Target, an HTH cro/C1-type domain-containing protein from Chloroflexota: MSEQLKVLRQRRALSLSELAQLSNVGRVTINRIENGKQKPMPRTIRRLAQALQVSVEELTSDQGRLIQ

Starting antibody Fv: VH: QVQLVQSGAEVKKPGASVKVSCKASGYTFTTHLFSWVRQAPGQGIEWMGWIFPKIGRTNYAQKVQGRVTMTTDRSTSTAYMDLRSLRSDDTAVYYCARDDEDKDGDSYEFTGMGVWGQGTTVTVSS VL: DVVMTQSPLSLPVTLGQPASISCRSSQSLDDGEGDTDLNWFQQRPGQSPRRLIYKVSNRDSGVPDRFSGSGSGTDFTLKISRVEAEDVGFYYCMQNWDIPPTFGGGTKVEIK

In silico complex, binder last:
């Protein structure tokens, strides 16, 4: 999830501050999640997915990678 | 001083459109999210959507999805809300509101709708 | 959507007496992570709304200290320790904890 979050944010040319504004999730919290220092709560996952305009499944897809 | 100054009152007939402006001053226009809300006479406050001026990203309330367009003009530091196919139940005072910053030093966070415009009365009547 | 329910709908008060307004959310606004984004607004007659309190208990700049906010989970309260004539108007809670932001139905404060 942390690597996927950073990739999605950077593809949309969003800074940490901009994603924080769009998601109403603190900039420090986003930074910790992107660096693997914090596991996000369900509300935070929903707000980030909505701000990035992706599904929760797409945002969290790397957590369930078991086949490839 | 951060100020949001809105355009003047409008009277419209059903089926028409209205475009309300919100001119911002006292800060860097692109750094903060703008929300639009409305308040029908004698009623509570209803969120209509927001726009993030830097990238033009919008999010609209489902009740007005398809009838509303929110835009900005960076050169004039002005946000716009365009509401189409007006009905009598769109009669309301329309407000723009900007997010503000939480000034506590350890976590830089935004706080919703901290600064408000003066409101724009839109009356839709036949 | 998170539904915000305010009580009372109308609150007649005597000048100098305390007032208390309740706001209840349909879902808990606390998951142990970021701040609870529950806010209070005042709308004086003929004016635009003005934010008084953000994130449950933080007063905005210029808001008198007779206003205080408290609460957690689903139950939140705005208190005015001694009501003044200028406090007449409507009061709204708003959550921006989950999308979309939603407001309570409002509480009318009036002097009896």
């Amino acid at each position: 999830m942390s690597e996927q979050l950073k990739v999605l944010r950077q593809r949309r040319a969003l800074s940490l501050s901009e994603l924080a504004q769009l998601s109403n999730v603190g900039r420090v919290t986003i930074n910790r999640i992107e660096n693997g220092k914090q596991k996000p709560m369900p509300r935070t996952i929903r707000r980030l997915a909505q701000a990035l305009q992706v599904s929760v499944e797409e945002l969290t897809s790397d957590q369930g990678r078991l086949i490839q | 001083q951060v100020q949001l100054v809105q355009s003047g009152a409008e009277v419209k007939k059903p089926g028409a459109s209205v475009k309300v402006s919100c001119k911002a001053s006292g800060y860097t226009f692109t750094t903060h999210l703008f929300s639009w809300v409305r308040q029908a006479p004698g009623q509570g406050i209803e969120w209509m959507g927001w726009i993030f001026p830097k990238i033009g990203r919008t999010n609209y309330a489902q009740k007005v999805q398809g009838r509303v367009t929110m835009t900005t003009d960076r050169s004039t530091s002005t946000a716009y809300m365009d509401l189409r196919s007006l009905r009598s139940d769109d009669t309301a005072v329309y407000y723009c509101a900007r997010d503000d910053e939480d000034k506590d030093g350890d976590s830089y966070e935004f706080t919703g709708m901290g600064v408000w415009g003066q409101g724009t009365t839109v009356t839709v009547s036949s | 959507d998170v539904v915000m329910t305010q009580s009372p709908l109308s609150l007649p008060v005597t000048l100098g007496q305390p007032a208390s307004i309740s706001c209840r959310s349909s879902q808990s606004l606390d998951d142990g992570e970021g701040d609870t984004d529950l806010n209070w607004f005042q709308q004086r007659p003929g004016q635009s709304p003005r934010r008084l309190i953000y994130k449950v208990s933080n007063r905005d700049s210029g808001v008198p200290d007779r206003f205080s906010g408290s609460g957690s989970g689903t139950d939140f309260t705005l208190k005015i320790s001694r009501v003044e004539a200028e406090d007449v108007g409507f009061y709204y809670c708003m959550q921006n904890w989950d999308i979309p932001p939603t407001f309570g139905g409002g509480t009318k404060v009036e002097i009896k």

The site was largely helical. The heavy chain covered target Glu18, Gln21 and Leu22, while the light chain reached target Asn24 and the stretch from Met41 to Arg47. Numbering is sequential along each chain. Nothing was measured: structures and binding outcomes alike were computational predictions.

The first variant combined heavy-chain T31S and light-chain D37R, whose original residues only grazed target Gln21 and Asn24, respectively. Engagement was predicted to be enhanced, and both were kept. The serine hydrogen-bonded to target Glu18 and, through its backbone, Gln21. The arginine bonded to both backbone and side chain of target Asn24 and lay against Val25. Its reach may have helped, though neither mutation was tried alone.

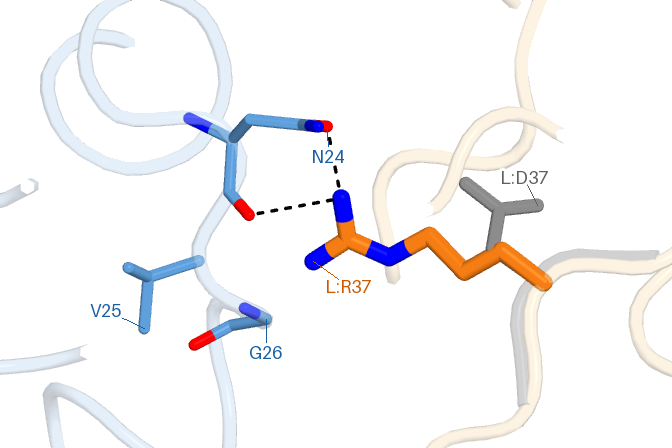
Light-chain D37R, old side chain gray and new orange, beside target Asn24, Val25 and Gly26 in blue, with the old binder overlaid on the new pose. Only one of the repeated predictions is pictured each time, with dashes for its possible hydrogen bonds; the text goes by what most predictions agree on, which may be fewer bonds.

Light-chain W97F replaced a tryptophan that rested against target Arg43 and made backbone hydrogen bonds to Asn24 and Arg47. The variant plausibly bound better in the model and was carried forward. Phenylalanine kept those interactions, while light-chain Asp98 lost a salt bridge to target Arg43, so the contacts did not explain the gain.

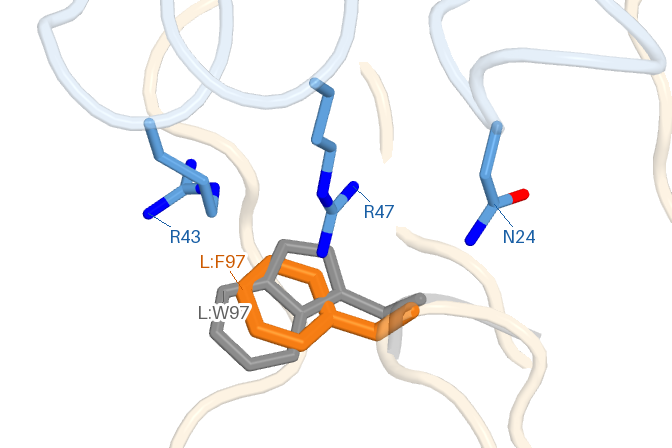
Light-chain W97F beside target Asn24, Arg43 and Arg47.

Light-chain E33D shortened a glutamate that touched target Thr29 and hydrogen-bonded to Thr44 and the Met41 backbone. The prediction was impaired binding, and glutamate stayed. Aspartate added bonds to target Thr29 and Gln38 but lost packing against Thr29 and Thr44. That loss, with heavy-chain losses at target Glu18 and Gly26, perhaps outweighed the additions.

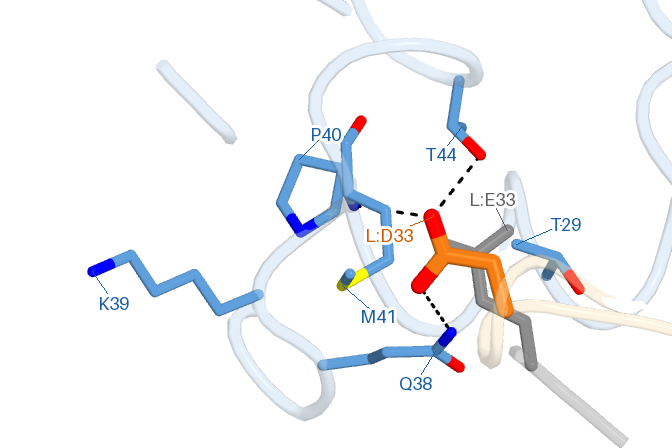
Light-chain E33D among target Thr29, Gln38, Met41 and Thr44.

Heavy-chain H32F/F52L came with light-chain E33D/G34I. The histidine had skimmed target Gln21, the phenylalanine covered Glu18 and Leu22, the glutamate held Met41 and Thr44, and the glycine had no lasting partner. Recognition was predicted to improve, and all four were adopted. Leucine kept the phenylalanine's partners, aspartate again reached target Gln38, and isoleucine met Val25. Heavy-chain Glu101 gained a salt bridge to target Arg27, and heavy-chain Ser107 paired backbones with target Arg27 and Val28. Since E33D alone had hurt, the benefit probably depended on its companions.

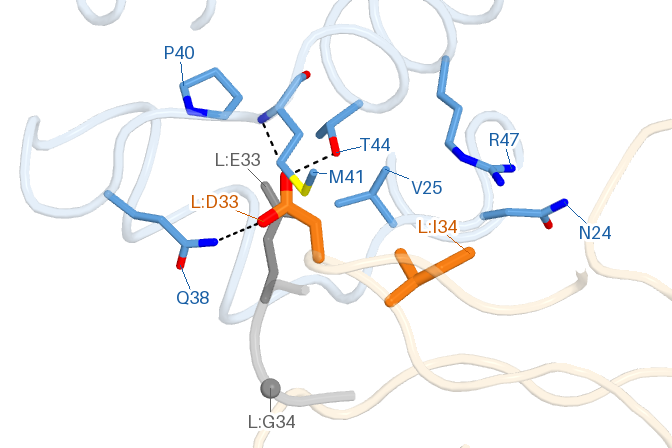
Light-chain E33D/G34I near target Val25, Gln38, Met41 and Thr44.

Heavy-chain Y108G removed a ring lying against target Arg27 and Val28. It was computed to come out ahead of the best design so far, which it replaced. Glycine made a backbone-to-backbone hydrogen bond with target Arg27, suggesting that its flexibility let the loop fit more closely.

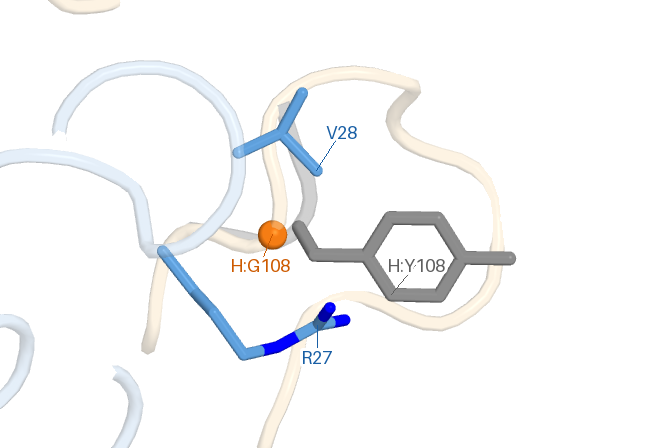
Heavy-chain Y108G beside target Arg27 and Val28.

Heavy-chain S107G changed the serine paired with the backbone of target Arg27 and Val28. The computed result was a probable impairment, so serine remained. Those bonds survived, but the loop lost contact with target Gly26 and Ala20. A second consecutive glycine may have left it too loose.

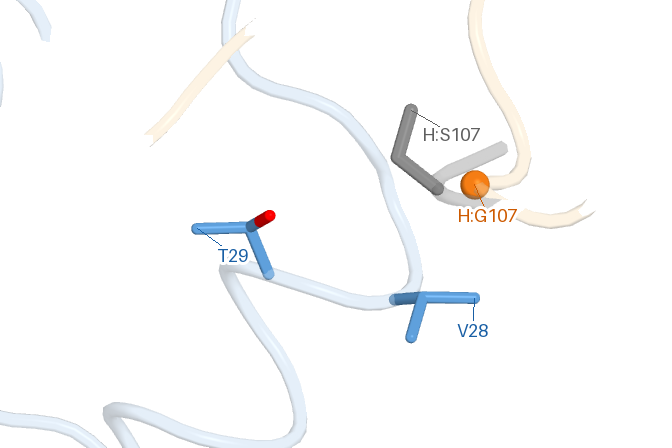
Heavy-chain S107G beside target Val28 and Thr29.

Heavy-chain F110T replaced a ring seated on target Ala20 and Gln21. Engagement was predicted to be severely impaired, and the mutation was dropped. Threonine retained only the Gln21 contact, and heavy-chain Glu101 lost its bridge to target Arg27. A small polar group probably suited this helix face poorly.

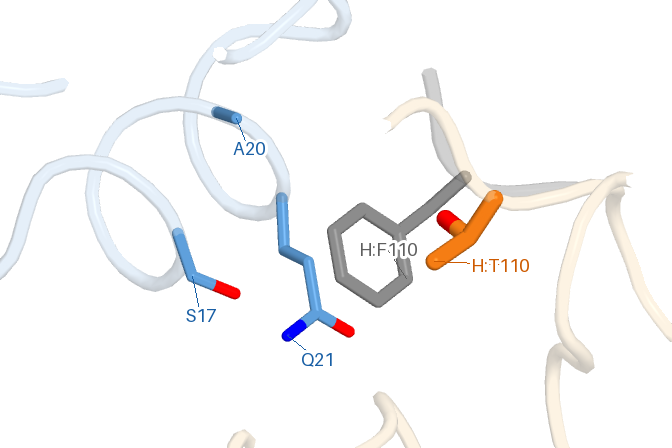
Heavy-chain F110T facing target Ser17, Ala20 and Gln21.

Heavy-chain F32L/F110L was combined with light-chain R37S/F97L. The heavy-chain rings had sat by target Gln21, the second also on Ala20; both light-chain residues held target Asn24, the phenylalanine also Arg43 and Arg47. As modelled, this variant bound far worse and was discarded. Both light-chain positions lost their hydrogen bonds to target Asn24, and heavy-chain Leu110 missed target Ala20. Any of these losses could have contributed.

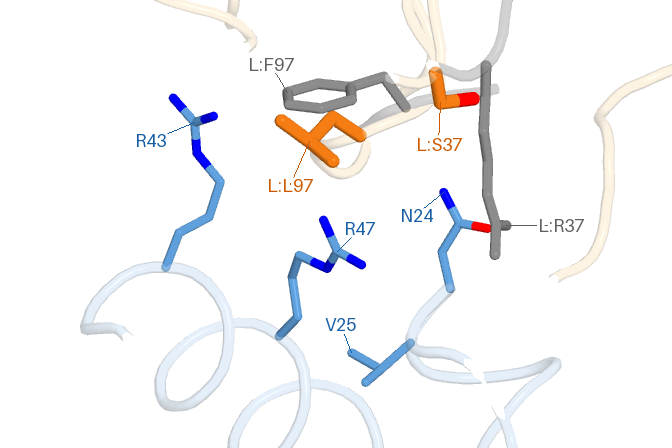
Light-chain R37S/F97L near target Asn24, Val25, Arg43 and Arg47.

Heavy-chain R57Q/D99A came with light-chain P101Y. Only the arginine had steady contacts, touching target Leu22 and Gln53 and bonding to the Ala51 backbone. The model indicated improved binding, and all three were kept. Glutamine preserved those contacts and added a hydrogen bond to target Arg12, plausibly an easier neighbour for a neutral amide than for another positive charge. Alanine brushed target Gln21 and tyrosine found no partner, though indirect contributions remained possible.

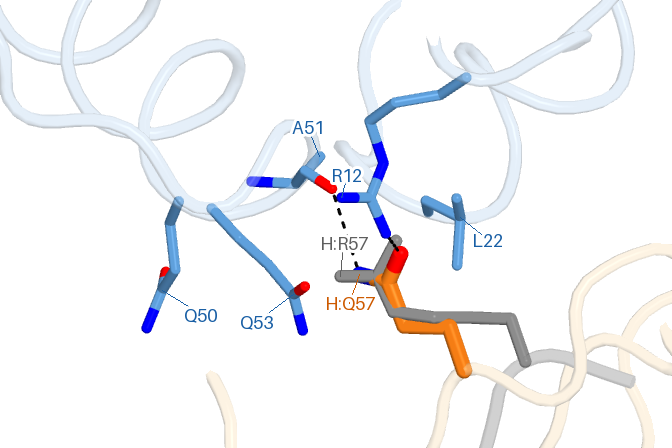
Heavy-chain R57Q among target Arg12, Leu22, Ala51 and Gln53.

Light-chain G32P altered a glycine at the fringe of target Met41. Recognition was expected to continue about unaltered, and glycine stayed. Proline settled against that methionine, but light-chain Asp31 lost its salt bridge to target Arg47, perhaps an even trade.

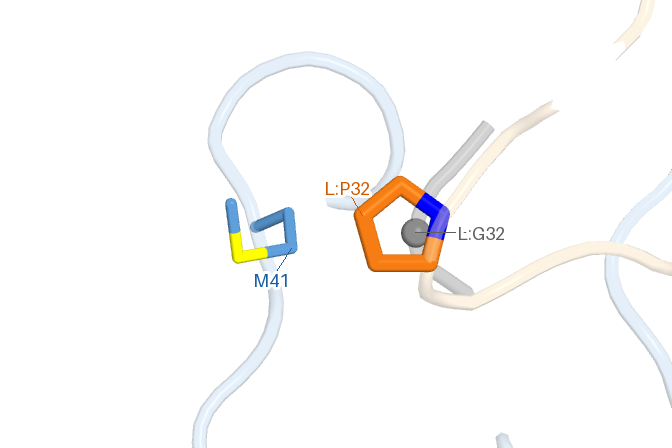
Light-chain G32P beside target Met41.

Heavy-chain F110V and light-chain G32N changed the ring now spanning target Ser17, Ala20 and Gln21, and the glycine near Met41. The pair was predicted to come out roughly level with the best design so far and was not adopted. Valine touched only target Gln21, asparagine scarcely reached Met41, and the heavy-chain loop rearranged its bonds around target Arg27. Valine resembles threonine in shape, so the earlier penalty may have reflected polarity more than size, although G32N clouded that comparison.

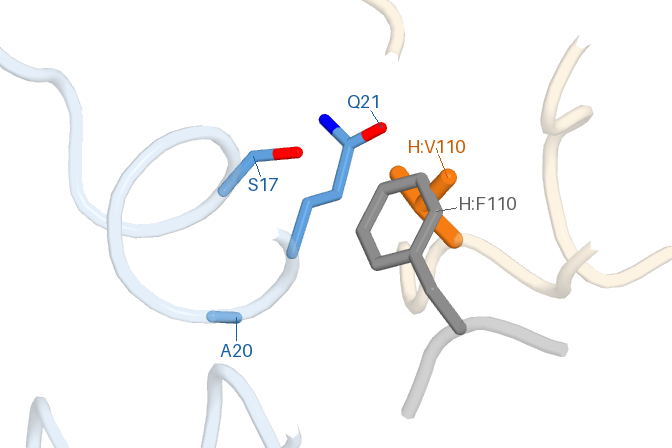
Heavy-chain F110V facing target Ser17, Ala20 and Gln21.

Heavy-chain L33F/G108V was joined by light-chain D30V. The leucine and glycine had made backbone hydrogen bonds to target Gln21 and Arg27, respectively, and the aspartate had grazed Arg43. The prediction was a large impairment, and none was retained. Both bonds vanished, as did the salt bridge to target Arg27. Added bulk may have displaced the closely fitted backbones.

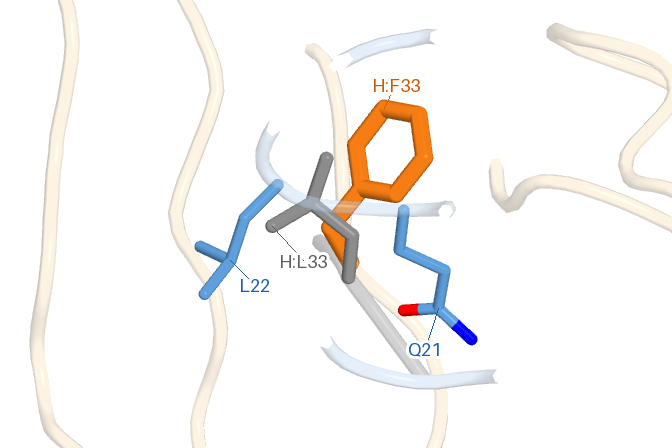
Heavy-chain L33F beside target Gln21 and Leu22.

Heavy-chain F32S/L33N, both beside target Gln21, came with light-chain D31E/G32F, where aspartate had bridged to target Arg47 and glycine bordered Met41. Engagement was predicted to suffer greatly, and the set was dropped. Asparagine exchanged packing for a hydrogen bond at target Gln21, phenylalanine met Met41, and glutamate bridged to Arg43 instead. Target Arg47 now lay near light-chain Arg37, so repulsion may have compounded the lost packing.

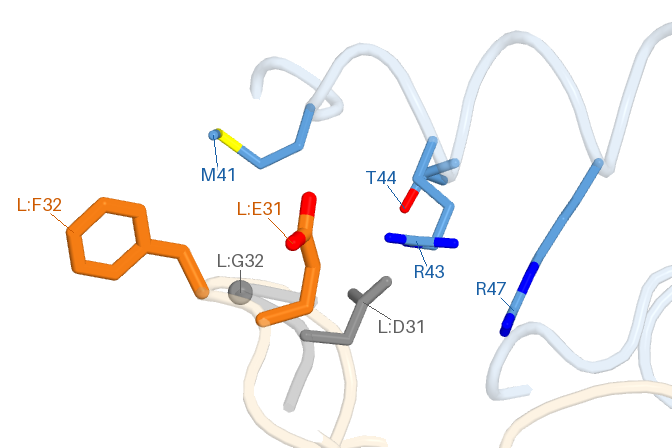
Light-chain D31E/G32F near target Met41, Arg43, Thr44 and Arg47.

Heavy-chain F34I/D106P replaced a phenylalanine with no steady target contact and an aspartate just reaching target Val28. This variant plausibly bound better in the model and was carried forward. The contacts were unchanged and offered no explanation, though proline might have stiffened the loop or isoleucine adjusted internal packing.

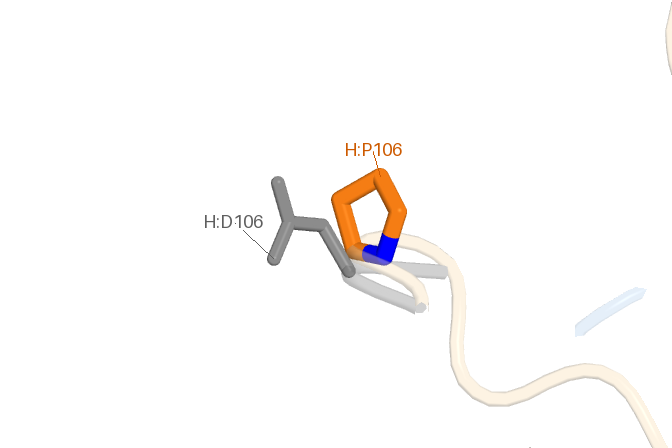
Heavy-chain D106P, with no target residue near enough to be drawn.

Heavy-chain K54P was paired with light-chain D98R. The lysine had bonded to the backbone of target Ala13 and formed a salt bridge with Glu18; the aspartate had bridged to Arg43 and Arg47. Computed binding was greatly impaired, and neither was kept. The complex could not be modelled reliably, but removing complementary charges and setting an arginine against two others were plausible causes.

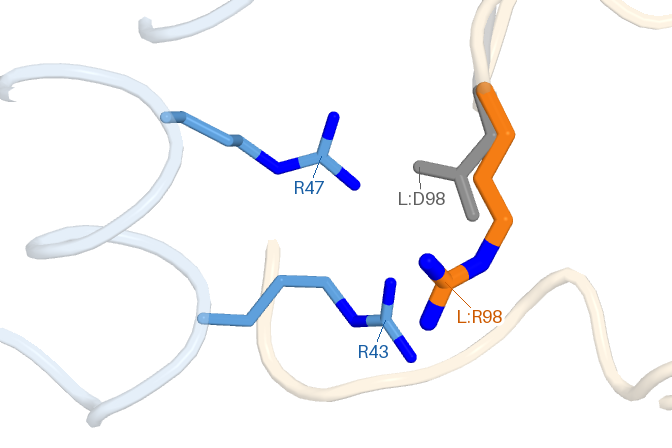
Light-chain D98R beside target Arg43 and Arg47, with the variant overlaid on the earlier design's pose.

Heavy-chain L52E/G108N/F110Y came with light-chain D33Q. In order, the old residues had contacted target Glu18 and Leu22; Arg27; Ser17, Ala20 and Gln21; and Gln38, Met41 and Thr44. Recognition was predicted to deteriorate sharply, and the variant was set aside. Its placement was too uncertain to assign contacts, though a glutamate facing target Glu18 could have been repelled.

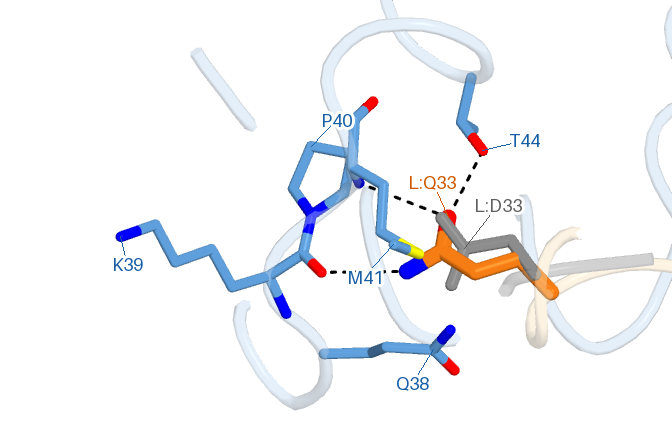
Light-chain D33Q near target Gln38, Pro40, Met41 and Thr44.

The best design overall carried heavy-chain T31S/H32F/F34I/F52L/R57Q/D99A/D106P/Y108G and light-chain E33D/G34I/D37R/W97F/P101Y. It was predicted to bind far better than the start, with a confidently modelled interface.

Final sequence: VH: QVQLVQSGAEVKKPGASVKVSCKASGYTFTSFLISWVRQAPGQGIEWMGWILPKIGQTNYAQKVQGRVTMTTDRSTSTAYMDLRSLRSDDTAVYYCARADEDKDGPSGEFTGMGVWGQGTTVTVSS VL: DVVMTQSPLSLPVTLGQPASISCRSSQSLDDGDIDTRLNWFQQRPGQSPRRLIYKVSNRDSGVPDRFSGSGSGTDFTLKISRVEAEDVGFYYCMQNFDIPYTFGGGTKVEIK

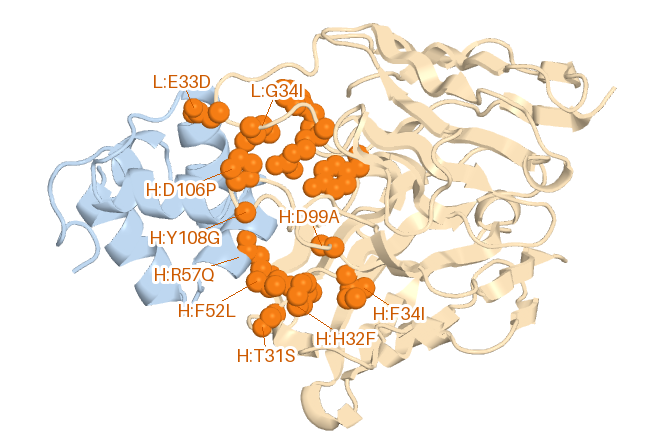
The final complex, target pale blue and binder pale orange, with side chains that differ from the start as orange spheres.

The predictions favored hydrophobic cover over target Leu14, Gln21 and Leu22, supplied by heavy-chain Leu33, Trp50, Leu52, Ile55 and Phe110. Around that patch, heavy-chain Lys54 complemented target Glu18, and neutral heavy-chain Gln57 suited target Arg12. Target Arg27 and Val28 were held through backbone pairing, best with heavy-chain Ser107 and Gly108.

The light chain's preferred role was mostly polar: its Arg37 and the backbones of its Asn96 and Phe97 held target Asn24, its Asp33 bonded to target Gln38, Met41 and Thr44, and its Asp31 and Asp98 matched target Arg43 and Arg47. Single mutations argued against threonine at heavy-chain 110 and a second glycine at heavy-chain 107. Less conclusively, combined mutations argued against crowding the backbone contacts, giving up the bonds to target Asn24, or placing like charges opposite target Glu18, Arg43 and Arg47.